Designing a minibinder against cobalamin adenosyltransferase

The target is cobalamin adenosyltransferase. Its binding site combines a largely nonpolar, mostly helical surface with loops that offer backbone groups and charged side chains.

Target sequence: MKKTFVKESITDELSLKMIDTAKQKALEIGKPSVIAIVDESGILKAFLRMDGAPLLSVQVAIDKAYTAAGYNLPTHTWYDFIKNDPPLAAGATTGIDRLVIFGGGFPIKINGKTIGGIGVSGGHYTEDMEVAEAALKVIEGE

Starting binder, 67 residues: SQRDNLRMVAVFQILAARIKDPKKRKEAQDLLAELEKEVRERPQASGFLTPYQGELIEQAADVMKNS

Co-folded model of the target and the binder:
Amino acid sequence: MKKTFVKESITDELSLKMIDTAKQKALEIGKPSVIAIVDESGILKAFLRMDGAPLLSVQVAIDKAYTAAGYNLPTHTWYDFIKNDPPLAAGATTGIDRLVIFGGGFPIKINGKTIGGIGVSGGHYTEDMEVAEAALKVIEGE
Amino acid sequence: SQRDNLRMVAVFQILAARIKDPKKRKEAQDLLAELEKEVRERPQASGFLTPYQGELIEQAADVMKNS
Repeated sequence: MKKTFVKESITDELSLKMIDTAKQKALEIGKPSVIAIVDESGILKAFLRMDGAPLLSVQVAIDKAYTAAGYNLPTHTWYDFIKNDPPLAAGATTGIDRLVIFGGGFPIKINGKTIGGIGVSGGHYTEDMEVAEAALKVIEGE
Repeated sequence: SQRDNLRMVAVFQILAARIKDPKKRKEAQDLLAELEKEVRERPQASGFLTPYQGELIEQAADVMKNS
């Protein structure tokens, strides 16, 4: 009987580089943010609350990372699908634990496999997406 | 969790049923039916979707975006 298996998980080195890149983008656009990275199991791997980032952004960023890693979709994809069906939107957000449906959360993928998630909160969700997307480019440039 | 994953599948099944193009609707519905079977039969300890299950939801979402 096979007793163990191998799985890929995001490294702390990549996590910290992504957080630093996200921080630089957040500074550039003037929106102090919370940046959270979870691993492939949804466990918080790395975290930064920039000075000036709102308190409520702490849990929102973590839940964005969790949602994106857990469902393998950017968080704004949910909104794109349910925005014109208010009963479905209400049912999804109350029925699925920790679900975030607005932008700022992205799966972290390498070779087509989700190895974690990133979540950003600190501004409007479109600004949060810009910050997260900047961090995601680290994967392609390295 | 498996329960949250099945609720997610149910949400997407409702959305897929509203696709007007019958070929796109069937494509999405077939992917989501396989995803439902996978989630029921092959949950993983983390409660997250397996890589294959993640591919199925991504493919279904892509069909829905293009519908």

The binder meets the site with helix 1, helix 3 and the loop before helix 3. All structures and outcomes here come from computer prediction, with nothing measured at the bench. Every replacement is in the binder, and each mutant is compared with the parent sequence, meaning the best design so far.

Q: What happens with Glu55 to Asp and Ile57 to Val in helix 3?

A: Predicted affinity increases, and this mutant becomes the parent sequence. Ile57 only grazes target Tyr71 and Leu73, whereas the smaller Val settles against Leu73. Position 55 stays at the fringe of target Asn72. The nonpolar contact may explain the gain, though neither replacement is tested alone.

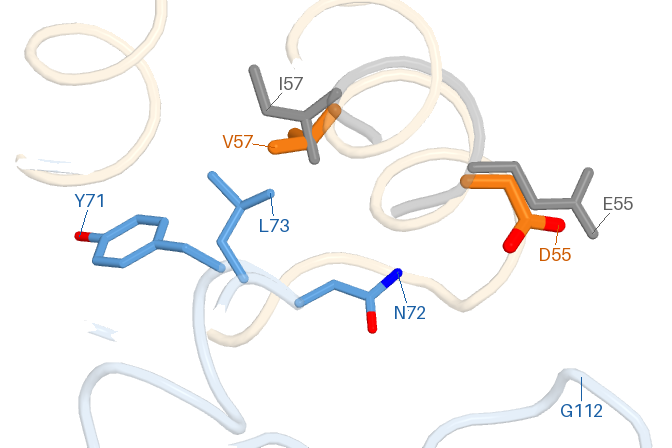
Ile57 to Val and Glu55 to Asp near target Tyr71, Asn72 and Leu73, with old side chains gray, new ones orange and target residues blue. Here and below, any dashes link polar atoms that lie close in one sampled model; the text follows the consensus of the predictions, so the two can differ.

Q: How do Phe12 to Lys, Leu15 to Glu and Leu49 to Val fare?

A: The mutant ranks far worse, with no reliable placement on the target. In the parent sequence, Phe12 rests on target Leu73, Trp78 and Phe81, Leu15 on Phe81 and Leu88, and Leu49 on Tyr71. Burying charges among such greasy side chains is probably costly.

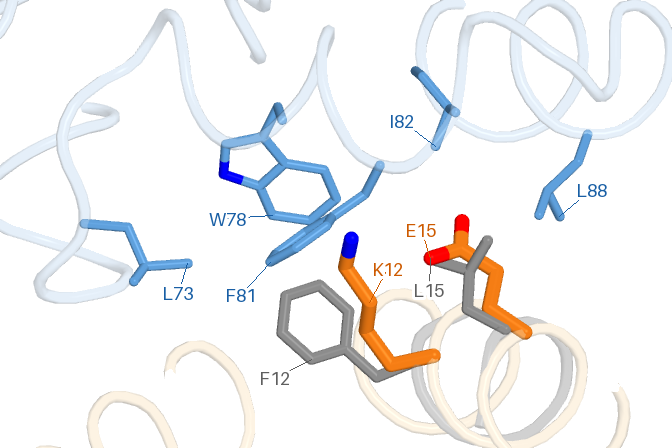
Phe12 to Lys and Leu15 to Glu, overlaid on the parent pose, near target Trp78, Phe81 and Leu88.

Q: What about Arg7 to His, Ile14 to Val and Phe48 to Leu?

A: Predicted affinity is essentially unchanged, so the parent sequence stays. His7 keeps the hydrogen bond to the target's Gly95 backbone, and Val14 still meets target Leu88. Leu48 retains target Ser41, Tyr66 and Gly70 but gives up Glu40, Gly42 and Ala69, suggesting that the ring's wider coverage is dispensable.

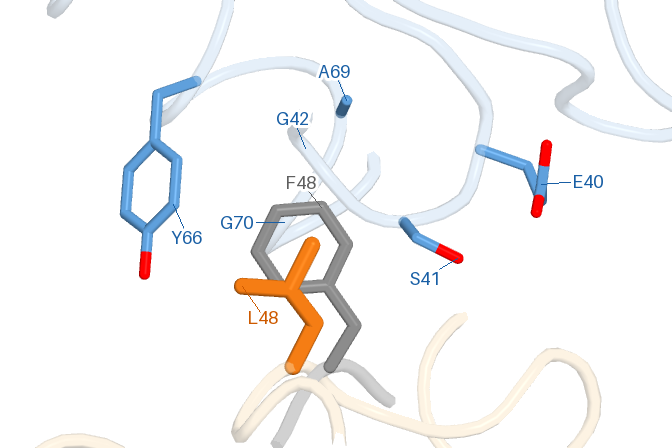
Phe48 to Leu beside target Ser41, Tyr66 and Gly70.

Q: What follows from Arg7 to Gln, Val11 to Phe and Met64 to Glu?

A: The mutant is predicted to bind far more weakly, and its position is uncertain. Arg7 ordinarily bonds to target Gly95, Val11 touches Leu88, and Met64 lies on Phe81. A ring at 11 may crowd the interface, while a charge at 64 may suit its aromatic partner poorly.

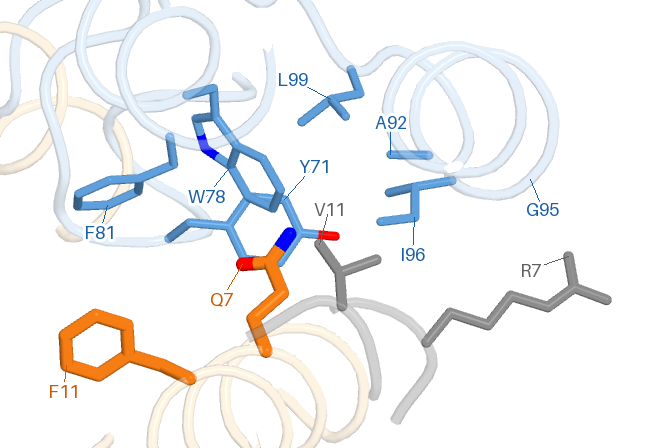
Val11 to Phe and Arg7 to Gln, overlaid on the parent pose, near target Trp78, Ala92 and Gly95.

Q: How do Arg7 to Lys, Asp55 to Lys and Ala61 to Ser compare?

A: They rank about level with the parent sequence and are not kept. Lys7 preserves the bond to target Gly95, and position 55 remains peripheral despite its reversed charge. Ser61 keeps target Phe81 but loses Leu73.

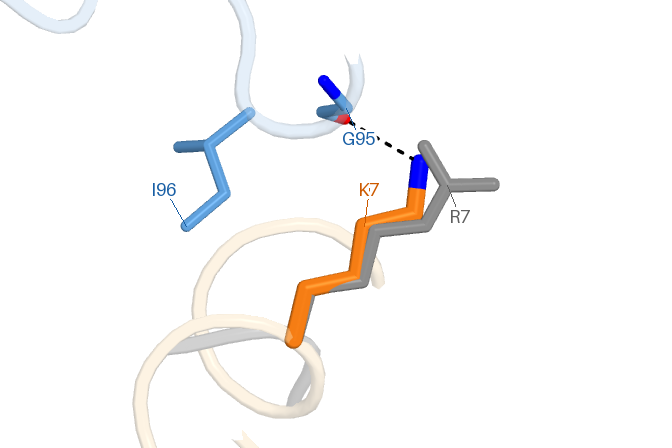
Arg7 to Lys beside target Gly95 and Ile96.

Q: What does Leu49 to Phe do in the loop?

A: It underperforms in silico. Leu49 leans on target Tyr71, but with Phe no dependable binding arrangement emerges. The spot seems to need leucine's particular shape.

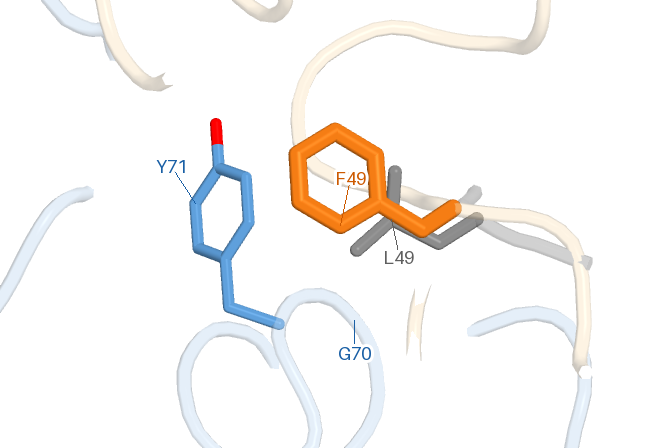
Leu49 to Phe beside target Gly70 and Tyr71.

Q: And Gly54 to Lys in helix 3?

A: This replacement is expected to enhance affinity and is carried forward. Gly54 offers only a backbone hydrogen bond to target Asn72. Lys keeps it, lies along target Gly70 and Asn72, and bonds to the backbone of Glu40 and Ala69. Its long chain and terminal amine suit backbone carbonyls, apparently outweighing a lost contact between binder Ser46 and target Ser41.

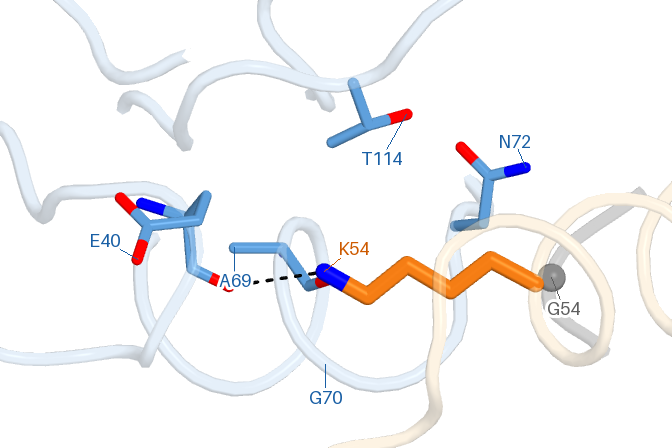
Gly54 to Lys among target Glu40, Ala69, Gly70 and Asn72.

Q: What comes of Gln44 to Phe, Phe48 to Tyr and Lys54 to Met?

A: Predicted affinity decreases sharply. Tyr48 adds hydrogen bonds to the target backbone at Tyr66 and Gly70, but Met54, lacking an amine, loses those to Glu40 and Ala69. Position 44 goes from brushing target Phe5 to having no lasting partner. Losing lysine probably contributes, but may not explain the whole drop.

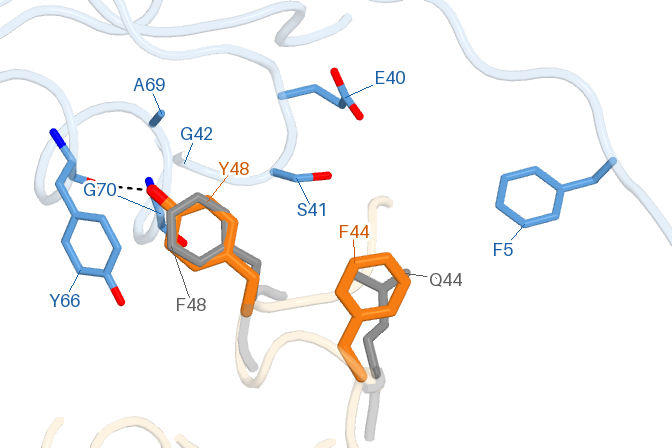
Phe48 to Tyr and Gln44 to Phe near target Phe5, Tyr66 and Gly70.

Q: What does Phe48 to Met do alone?

A: It ranks about the same, and the parent sequence stands. Like Leu, Met covers just target Ser41, Tyr66 and Gly70, so a flexible nonpolar chain seems sufficient.

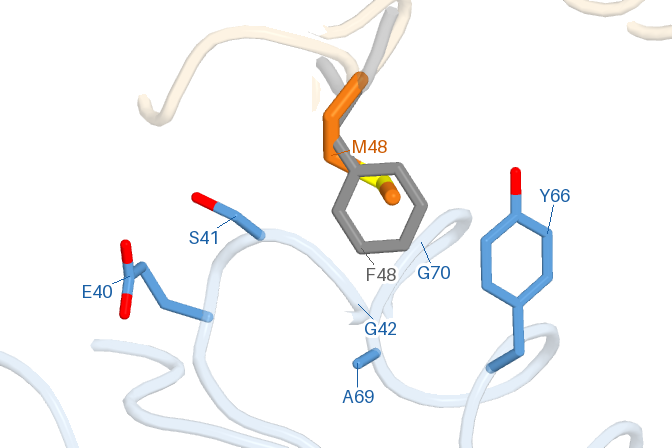
Phe48 to Met beside target Ser41, Tyr66 and Gly70.

Q: What if Phe48 to Met accompanies Lys54 to Gly and Val57 to Ile?

A: The mutant ranks worse. Gly54 forfeits the bonds to target Glu40 and Ala69, and Ile57 only skims Leu73. Binder Lys65 also loses target Thr77, while binder Ser46 regains Ser41. Since Met48 alone is neutral, the reversions are the likelier cause.

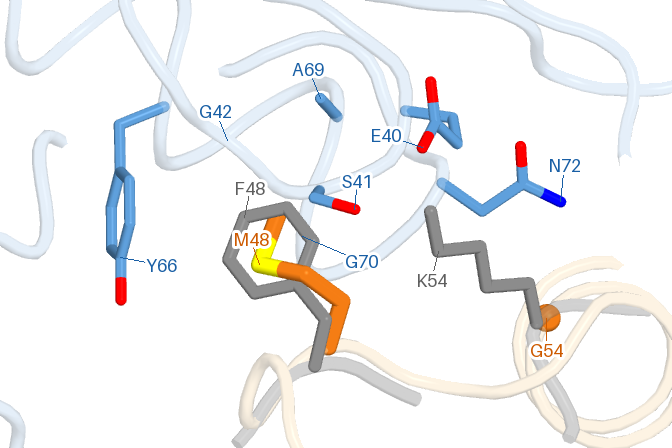
Phe48 to Met and Lys54 to Gly near target Glu40, Tyr66, Ala69 and Asn72.

Q: And if Phe48 to Met accompanies Ile14 to Thr and Leu15 to Val?

A: This mutant outperforms the parent sequence in silico and replaces it. Thr14 retains target Leu88, Val15 keeps Phe81 but releases Leu88, and Met48 again covers less than Phe. Given the neutral result for Met48 alone, the helix 1 pair may be responsible, but the contacts do not show why.

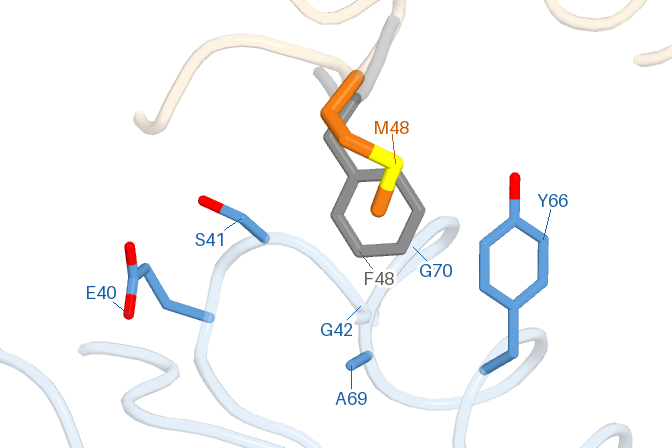
Phe48 to Met near target Ser41, Tyr66 and Gly70.

Q: How do Val57 to Tyr and Met64 to Phe fare?

A: They are expected to reduce affinity greatly, and no trustworthy complex is modelled. Val57 normally sits against target Leu73, and Met64 against Phe81. Either new ring could be too bulky for this face of helix 3.

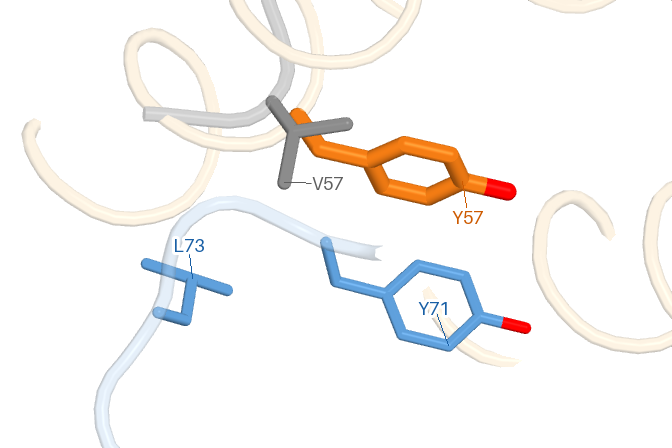
Val57 to Tyr near target Tyr71 and Leu73.

Q: What about Val11 to Leu with Leu49 to Ile?

A: The pair ranks far worse. Leu11 adds target Trp78 and Ile82 to valine's partners, Leu88 and Ala92, while Ile49 largely slips off Tyr71. Crowding at 11 or loosening at 49 could be responsible, so extra contacts need not mean a better fit.

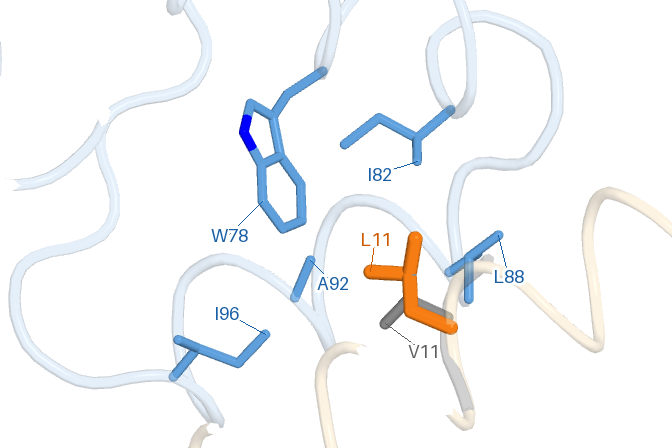
Val11 to Leu among target Trp78, Ile82, Leu88 and Ala92.

Q: What is the effect of Lys54 to Ala and Asp62 to Glu?

A: The mutant is predicted to bind more weakly. Ala54 holds on to target Asn72 but cannot bond to Glu40 or Ala69. Position 62 has no stable partner either way, which points to the missing lysine.

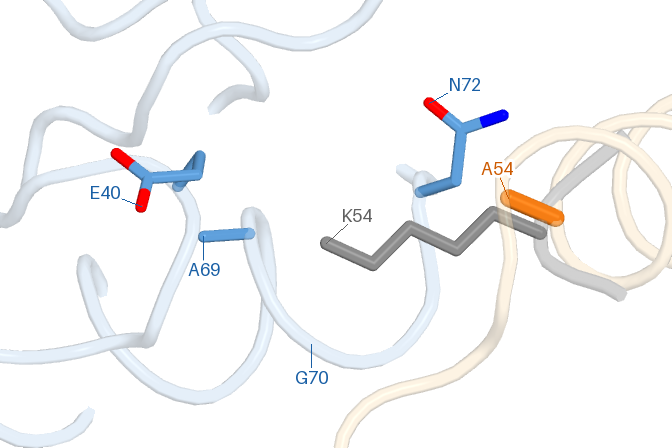
Lys54 to Ala near target Glu40, Ala69 and Asn72.

Q: What happens with Arg18 to Lys, Ala45 to Pro and Met64 to Ile?

A: The mutant is predicted to bind more tightly, and all three are kept. Lys18 maintains the salt bridge to target Asp85, Ile64 stays on Phe81, and position 45 remains free of the target. Proline might stiffen the loop, but the unchanged contacts leave the gain unexplained.

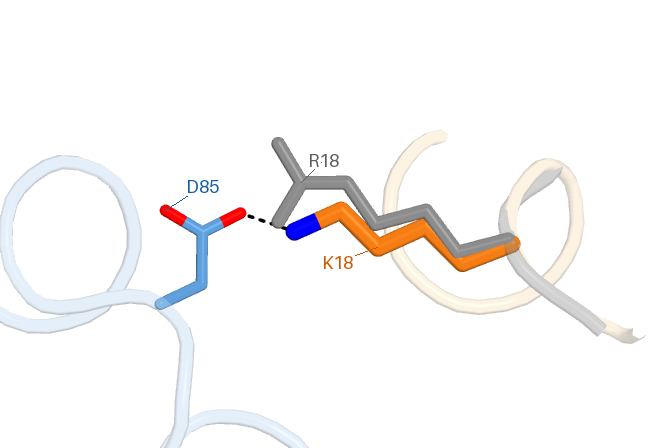
Arg18 to Lys beside target Asp85.

Q: How do Met8 to Phe and Val11 to Ala compare?

A: They underperform by a wide margin in silico. Phe8 keeps methionine's partners, target Tyr71 and Trp78, but Ala11 retains Trp78 while losing Leu88 and Ala92. Binder Phe12 also loses target Leu73, and a new hydrogen bond from binder Asn5 to target Tyr71 fails to compensate. Alanine may leave a cavity, or the ring may shift the helix.

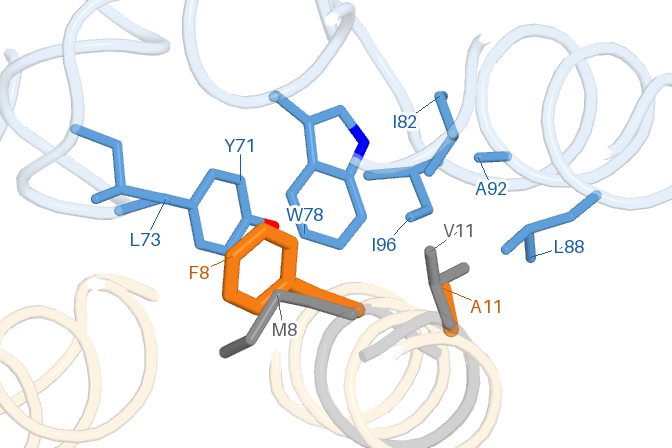
Met8 to Phe and Val11 to Ala near target Tyr71, Trp78, Leu88 and Ala92.

The best design is the mutant that introduces Lys18, Pro45 and Ile64, also inheriting Thr14, Val15, Met48, Lys54, Asp55 and Val57. It ranks far better than the start, with a confidently modelled interface.

Final sequence: SQRDNLRMVAVFQTVAAKIKDPKKRKEAQDLLAELEKEVRERPQPSGMLTPYQKDLVEQAADVIKNS

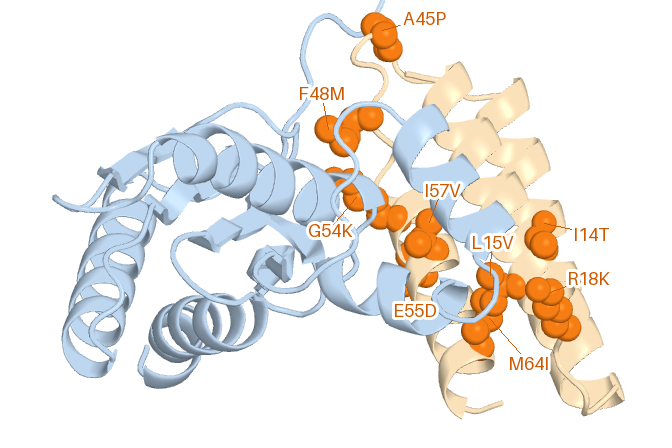
The final complex, with the target pale blue, the binder pale orange and side chains that differ from the start as orange spheres.

The predictions favor nonpolar binder side chains over the target's Tyr71, Leu73, Trp78, Phe81 and Leu88: Met8, Val11, Phe12 and Val15 from helix 1, Leu49 from the loop, and Val57, Ala61 and Ile64 from helix 3. The clearest single gain is binder Lys54, which reaches the target backbone at Glu40 and Ala69. Salt bridges from binder Lys18 to target Asp85 and binder Glu58 to target Lys109 persist, though their worth is untested. Binder position 7 accepts Arg, His or Lys, and position 48 accepts Phe, Leu or Met.

The predictions disfavor replacing binder Val11, Leu49 or Lys54, putting charges at 12, 15 or 64, and adding rings at 57 or 64. Most of these warnings come from combined replacements, so individual blame remains uncertain.